# Fitting a nanobody to a CBM2 domain-containing protein

The surface this nanobody covers is part strand and part loop. The strands offer a histidine, a tryptophan and a leucine, while the loops add an aspartate, a tyrosine and several polar residues. It belongs to our target, a CBM2 domain-containing protein, of which the sequence here may be just one domain.

Target sequence: MARRLRGHRHRHHPRPLDSWRVGFTFPDGQRVTHMWDATYGQDGTRVTATAADYNKSVAAGGKLAFGFLGSWDGTNHPPSGLTLNGRACAPV

Starting nanobody: DVQLQASGGGSVQAGGSLRLSCVASQNLSRFLSLGWYRQVPGSQRERVALIVNSFLFYAGSVEGRFTISRDNAKNSIYLQMNNLKPEDSAVYYCRAQGDTPYWGQGTQVTVSS

The predicted pose of the binder on its target:
Amino acid sequence: MARRLRGHRHRHHPRPLDSWRVGFTFPDGQRVTHMWDATYGQDGTRVTATAADYNKSVAAGGKLAFGFLGSWDGTNHPPSGLTLNGRACAPV
Amino acid sequence: DVQLQASGGGSVQAGGSLRLSCVASQNLSRFLSLGWYRQVPGSQRERVALIVNSFLFYAGSVEGRFTISRDNAKNSIYLQMNNLKPEDSAVYYCRAQGDTPYWGQGTQVTVSS
Repeated sequence: MARRLRGHRHRHHPRPLDSWRVGFTFPDGQRVTHMWDATYGQDGTRVTATAADYNKSVAAGGKLAFGFLGSWDGTNHPPSGLTLNGRACAPV
Repeated sequence: DVQLQASGGGSVQAGGSLRLSCVASQNLSRFLSLGWYRQVPGSQRERVALIVNSFLFYAGSVEGRFTISRDNAKNSIYLQMNNLKPEDSAVYYCRAQGDTPYWGQGTQVTVSS
């Protein structure tokens, strides 16, 4: 099973956040096998990354970050459909 | 159950060096990621350095100055901190994560100007 390390970083421009949840879609059947600085959930192709207790507050204009390992078989196109707290945001 | 014991903190003048150590109660091979985080009072805990498999990651503010390493025979994770700055003052926590994260108790680093 092939594995690749991924860093994930968002810039949030509007109001400060009390907590965050990032969502994204894996197009090629990839699965998260390990995540740090967030807790993952995965339902089919849809992944969520929910803030840890120590990084959930984000100042206006601040950044949030987490990383993960994923597994795939065959193709490994980048994730799409990026959301922050349910709102669509720019691709990574 | 996993226990992590951090040590090596202390007071040092700016420009100085310290080496932090963290001893795990189990083999490090059980964990997918190993790292050091730090926290300043009133702020959130932040990642400083991380080992994931063979990859190393550093916060931008410490890159080139800090080096994370491990010694599997001693079940130990290290952070060599060189050219320390007052903004590096914090409690440093080691972390080991397989399915769930485990944290050390922290060791205080204080850098005076």

Every structure and outcome below is computed, with nothing measured in a lab. Residues are numbered sequentially along each chain, without an antibody numbering scheme.

At the start, the binder's L32, S33 and Q97 gather around target H34. Its L50 and V52 rest on target W36, with V52 also reaching target L69. The framework meets the loops: binder Y37 and R47 engage target D37, and binder Y37, Q44, R45 and W103 lie against target Y54. Each mutant is built on the best design so far, the current lead, and compared with it.

## 1. L32I and S33G

Problem: Is there any binding benefit from L32I with S33G, both in CDR1?

Solution: None; the pair is a predicted liability. In the lead, both residues lie against target H34, and the serine hydrogen-bonds to it. Glycine has no side chain to make that bond, which may matter, but the mutant has no reliable pose to inspect.

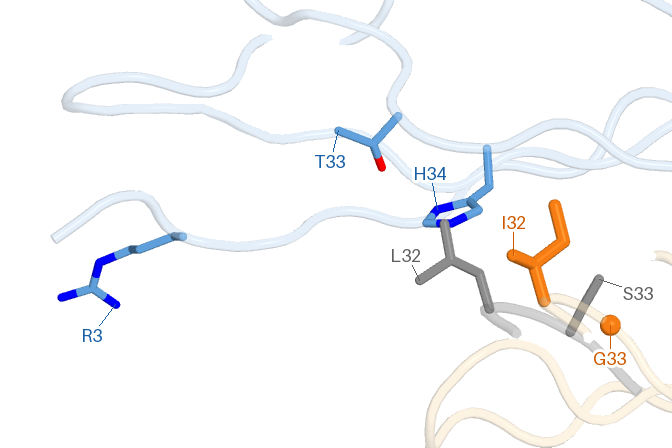
L32I and S33G near target T33 and H34, with old side chains in gray, new ones in orange and target residues in blue. Dashes in these pictures mark polar contacts in a single prediction; the discussion ignores those that don't recur across predictions.

## 2. L32D and F55R

Problem: Would a mutant with L32D and, in CDR2, F55R outcompete the current lead?

Solution: Plausibly not; they look evenly matched in the prediction. Aspartate sits against target H34 as leucine did, so that contact apparently needn't be hydrophobic. Neither residue at binder position 55 makes lasting contact.

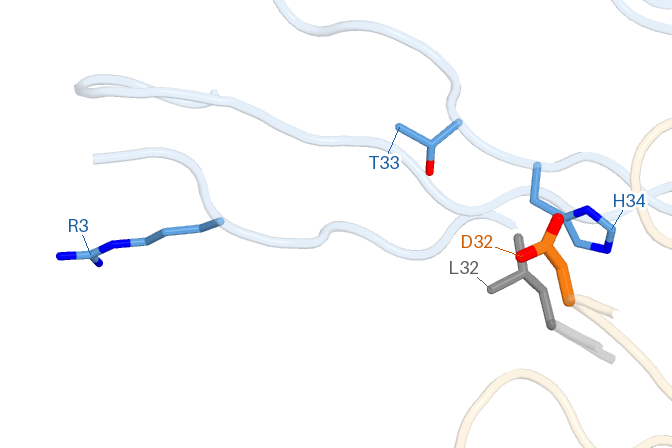
L32D near target R3, T33 and H34.

## 3. F55Y

Problem: What verdict would you give F55Y alone?

Solution: Favourable; predicted binding goes up, and this becomes the lead. The phenylalanine had no consistent partner, whereas tyrosine grazes target R6. Its added hydroxyl could suit an arginine neighbour, though so light a contact hardly explains the gain.

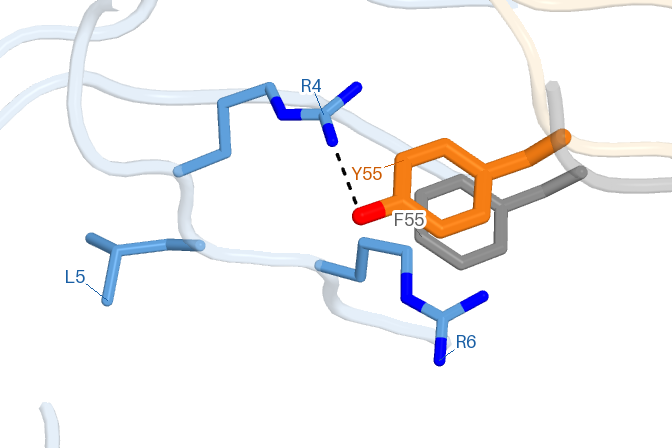
F55Y near target R4, L5 and R6.

## 4. N53W and Y55I

Problem: Might N53W with Y55I, both in CDR2, be expected to bind more poorly?

Solution: Yes, much poorer binding is expected. The lead's N53 brushes target L69 and its Y55 brushes target R6. The mutant adds a bulky ring and gives up the helpful tyrosine, but with no trustworthy pose, neither change can be singled out.

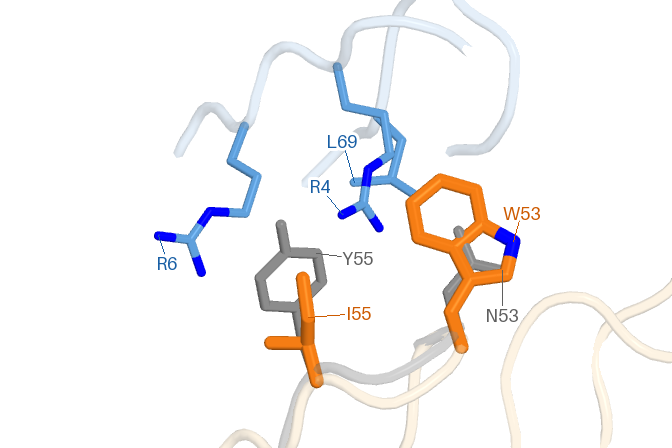
N53W and Y55I laid onto the earlier design's pose, near target R4, R6 and L69.

## 5. L32I and S33D

Problem: Does binding gain anything from L32I with S33D?

Solution: No, this is a predicted liability. Isoleucine still rests on target H34, and aspartate keeps the hydrogen bond to it but loses serine's close fit. Binder Q97 also leaves that histidine, and binder Q44 loses its bonds to the backbone of target K56 and S57. Keeping one hydrogen bond seems insufficient when the surrounding fit loosens.

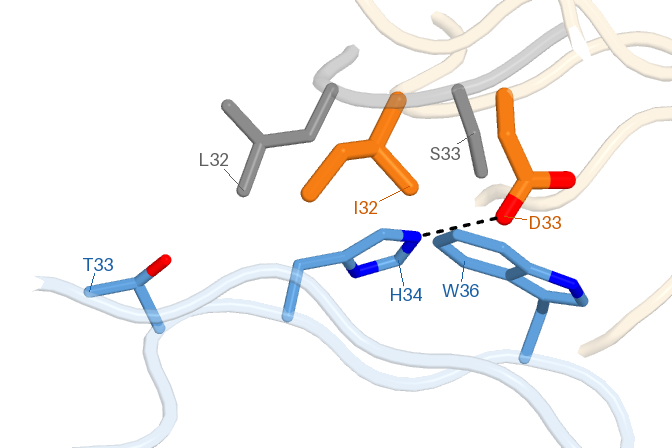
S33D and L32I near target T33, H34 and W36.

## 6. L32V and S33R

Problem: Would L32V with S33R beat the current lead to the target?

Solution: No, it is predicted to lose heavily. Two residues that fit against target H34 give way to a shorter valine and a long, charged arginine. No dependable pose emerges, so the cause stays uncertain.

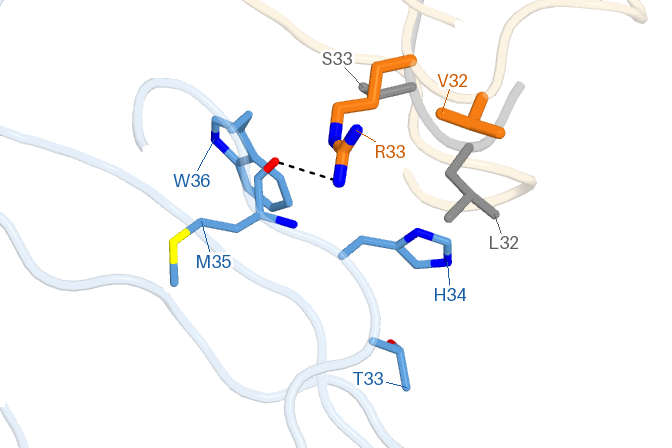
S33R and L32V near target T33, H34, M35 and W36.

## 7. N53T and F57T

Problem: What is the verdict on N53T with F57T in CDR2?

Solution: Favourable; modelled binding rises, and both mutations join the lead. Where asparagine only skimmed target L69, T53 lies against target R4 and hydrogen-bonds to it, a natural role for a hydroxyl. Binder T57 gives up the phenylalanine's contact with target W36. The new bond may outweigh that loss, though neither mutation is tested alone.

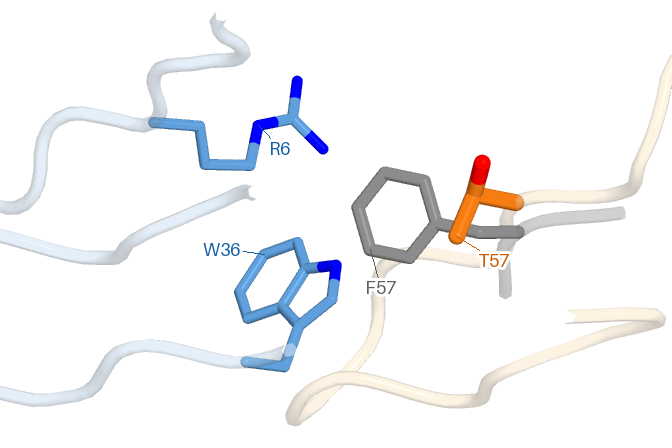
F57T near target R6 and W36.

## 8. Q97R and G98Q

Problem: Should we expect poorer binding from Q97R with G98Q in CDR3?

Solution: Yes, far poorer binding is expected. Binder Q97 rested on target H34 and bonded to the backbone of target M35, which arginine merely grazes. Binder Q98 loses glycine's faint touch on H34. The pose shifts, and although CDR2 gains contacts, binder S33 leaves H34 and binder Q44 leaves target Y54, apparently a bad trade.

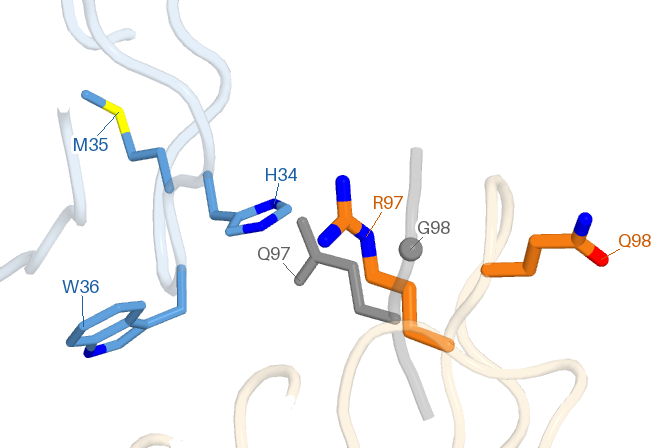
Q97R and G98Q near target H34, M35 and W36.

## 9. L32V and S33R on the current lead

Problem: Is there any benefit from L32V with S33R now that the lead carries T53 and T57?

Solution: None; it is again a large predicted liability. Both positions lose target H34, with valine finding no stable partner and arginine lying on target W36. The binder shifts and picks up contacts elsewhere, but its Q44 loses hold of target Y54, K56 and S57.

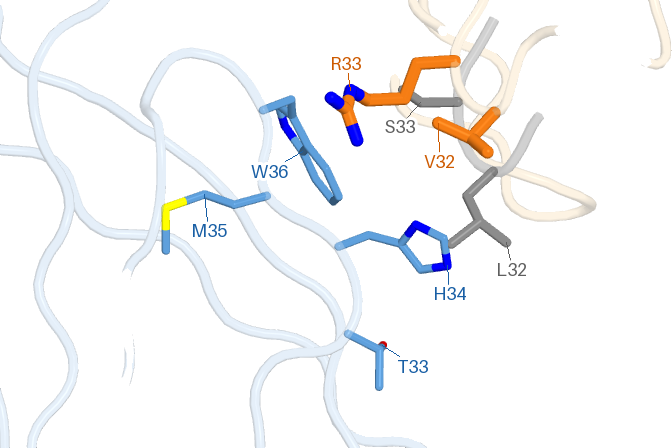
S33R and L32V near target T33, H34, M35 and W36.

## 10. S33P and T53I

Problem: Would the S33P, T53I mutant outcompete the current lead?

Solution: No, the prediction has it losing badly. Each mutation removes a hydroxyl and its hydrogen bond. Proline trades target H34 for W36, while isoleucine stays on target R4 without bonding. The salt bridge from binder R47 to target D37 also breaks, so the damage reaches the framework.

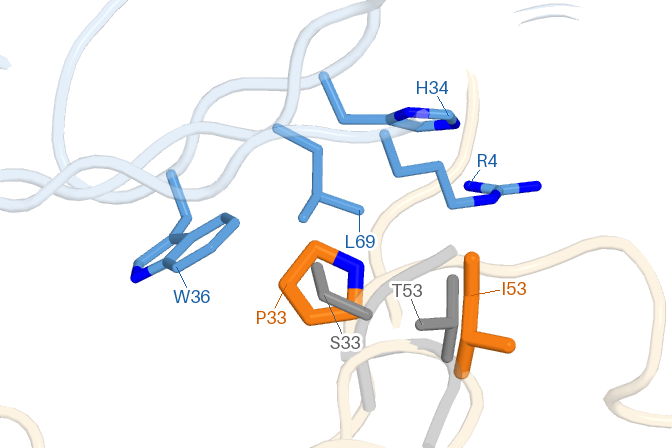
T53I and S33P near target R4, H34, W36 and L69.

## 11. S33E and V52G

Problem: How would you judge S33E with V52G?

Solution: Strongly unfavourable; predicted binding falls sharply. Glutamate replaces the serine bonded to target H34, and glycine removes the side chain covering target W36 and L69. Losing that hydrophobic cover could be costly, but the pose is too uncertain to tell.

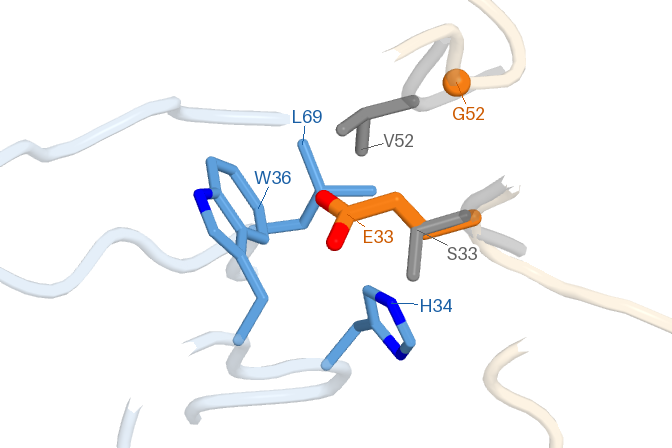
V52G and S33E laid onto the earlier design's pose, near target H34, W36 and L69.

## 12. Y55S and G98L

Problem: Might Y55S with G98L bind more poorly?

Solution: No; predicted binding is similar. Binder Y55 by now rests on target R6, whereas serine only brushes target R4. Binder L98 turns glycine's faint contact with target H34 into a hydrogen bond through its own backbone. The loss and gain may cancel, and the lead stays.

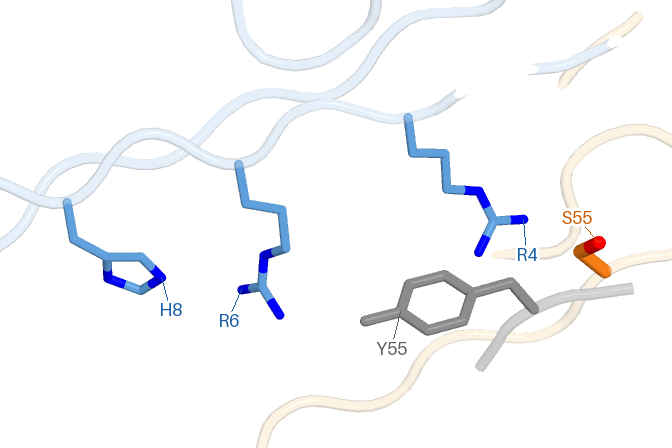
Y55S near target R4, R6 and H8.

## 13. T53M and Y55K

Problem: Does T53M with Y55K bring any binding benefit?

Solution: No benefit and no harm are predicted. Methionine drops threonine's bond to target R4 but lies against both R4 and target L69. Lysine keeps tyrosine's contact with target R6, while bringing two positive charges close. Methionine's extra packing may offset these costs.

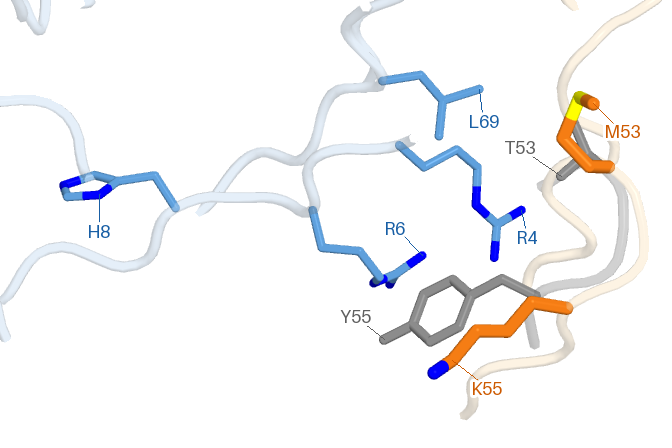
T53M and Y55K near target R4, R6, H8 and L69.

## 14. V52I and Q97T

Problem: Would V52I with Q97T win out over the current lead?

Solution: No, it is predicted to lose by a wide margin. Isoleucine adds a carbon where valine fits against target W36 and L69. Threonine may be too short to copy glutamine's bond to the backbone of target M35. Without a credible pose, either could be responsible.

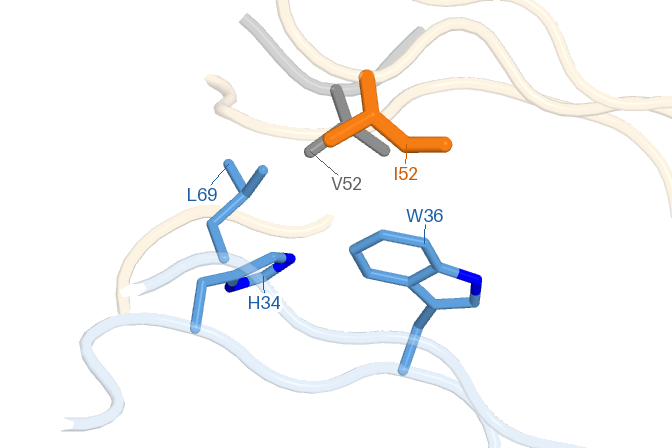
V52I near target H34, W36 and L69.

## 15. L50P and T53P

Problem: What verdict would you give L50P with T53P?

Solution: Very unfavourable; computed binding drops steeply. The lead's L50 rests on target W36 and its T53 bonds to target R4. Proline restricts the backbone and lacks an amide hydrogen, so two of them may distort CDR2, though no reliable pose shows this.

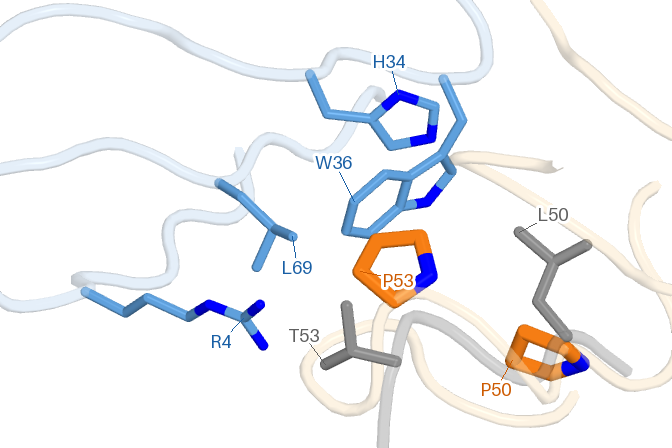
T53P and L50P laid onto the earlier design's pose, near target R4, H34, W36 and L69.

## 16. V52P and T53L

Problem: Is V52P with T53L likely to weaken binding?

Solution: Yes, much weaker binding is expected, and the pose is unresolved. Leucine cannot make threonine's bond to target R4, but the methionine mutant managed without it. That casts suspicion, without proof, on proline replacing the valine over target W36 and L69.

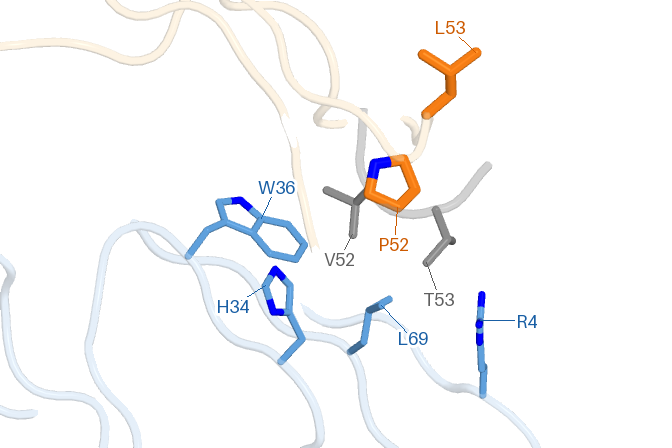
V52P and T53L laid onto the earlier design's pose, near target R4, H34, W36 and L69.

## 17. L32S and S33Y

Problem: Is there any binding benefit from L32S with S33Y?

Solution: Yes, a predicted benefit, and both enter the lead. Binder S32 only skims target H34, where leucine sat firmly. Y33 gives up the old serine's bond to H34 but lies against its ring and bonds to the backbone of target M35. The pose shifts: binder V52 gains H34 and binder R47 settles on target W36 and D37, while binder Y37 loses D37 and binder Q97 loses H34. The smaller neighbour may give tyrosine room, but the credit belongs to the pair.

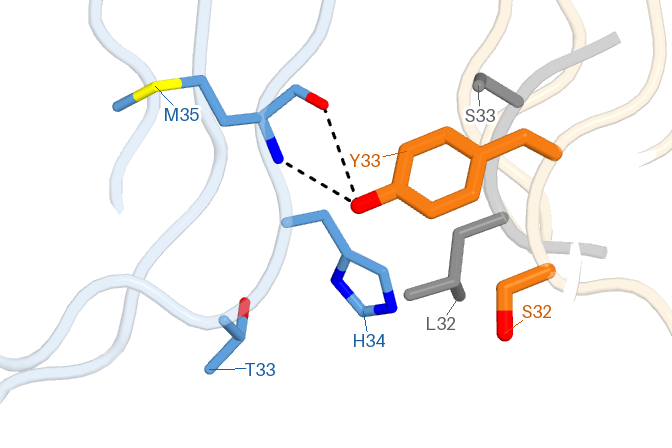
S33Y and L32S near target T33, H34 and M35.

## 18. S32R and L34M

Problem: Would S32R with L34M in CDR1 outcompete the current lead?

Solution: Yes, it is predicted to, and it takes the lead. Unlike serine, arginine is long enough to lie along target H34 and bond to the backbone of target T33. Binder position 34 has no lasting contact before or after, so any effect of methionine is probably indirect. Binder Y33 moves from target H34 and M35 to W36, which binder R47 leaves, and binder Y37 regains its bond to target D37.

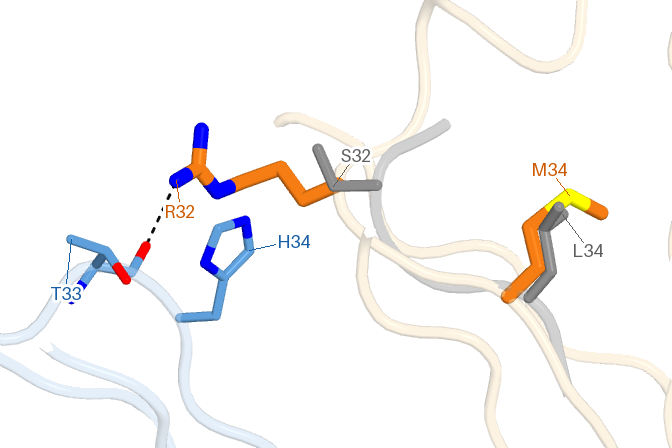
S32R and L34M near target T33 and H34.

## What this target wants

The best design carries L32R, S33Y, L34M, N53T, F55Y and F57T. It has a confidently modelled interface and is predicted to bind far better than the start.

Final nanobody: DVQLQASGGGSVQAGGSLRLSCVASQNLSRFRYMGWYRQVPGSQRERVALIVTSYLTYAGSVEGRFTISRDNAKNSIYLQMNNLKPEDSAVYYCRAQGDTPYWGQGTQVTVSS

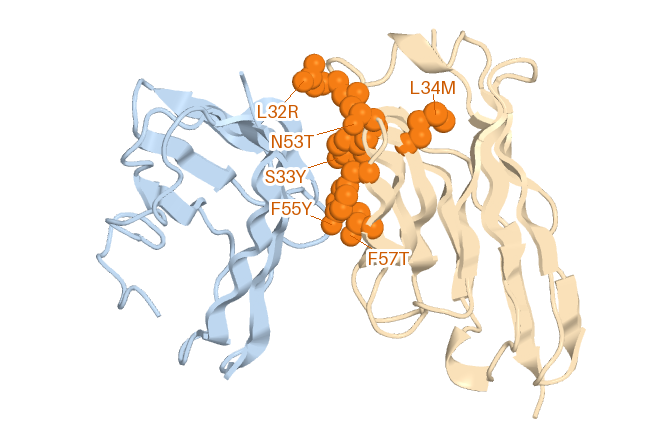
The final complex, with the target in pale blue, the binder in pale orange and side chains that differ from the start as orange spheres.

The predictions favour covering target H34 and W36. In the binder, a long R32 lies on the histidine and bonds to the neighbouring backbone, while aromatic Y33, hydrophobic L50 and V52, and T57 surround the tryptophan.

Target R4 and R6 suit hydroxyl-bearing side chains, with binder T53 and Y55 each ending up hydrogen-bonded to one, although mutants lacking them can break even. The unchanged framework holds the loops: binder Y37, Q44, R45 and W103 lie against target Y54, and binder R47 forms a salt bridge with target D37.

The predictions argue against proline in these CDRs, against replacing binder V52 or Q97, and against glycine or charged residues at binder position 33. Those warnings all come from paired mutations, so they are firmer for the combinations than for any single change.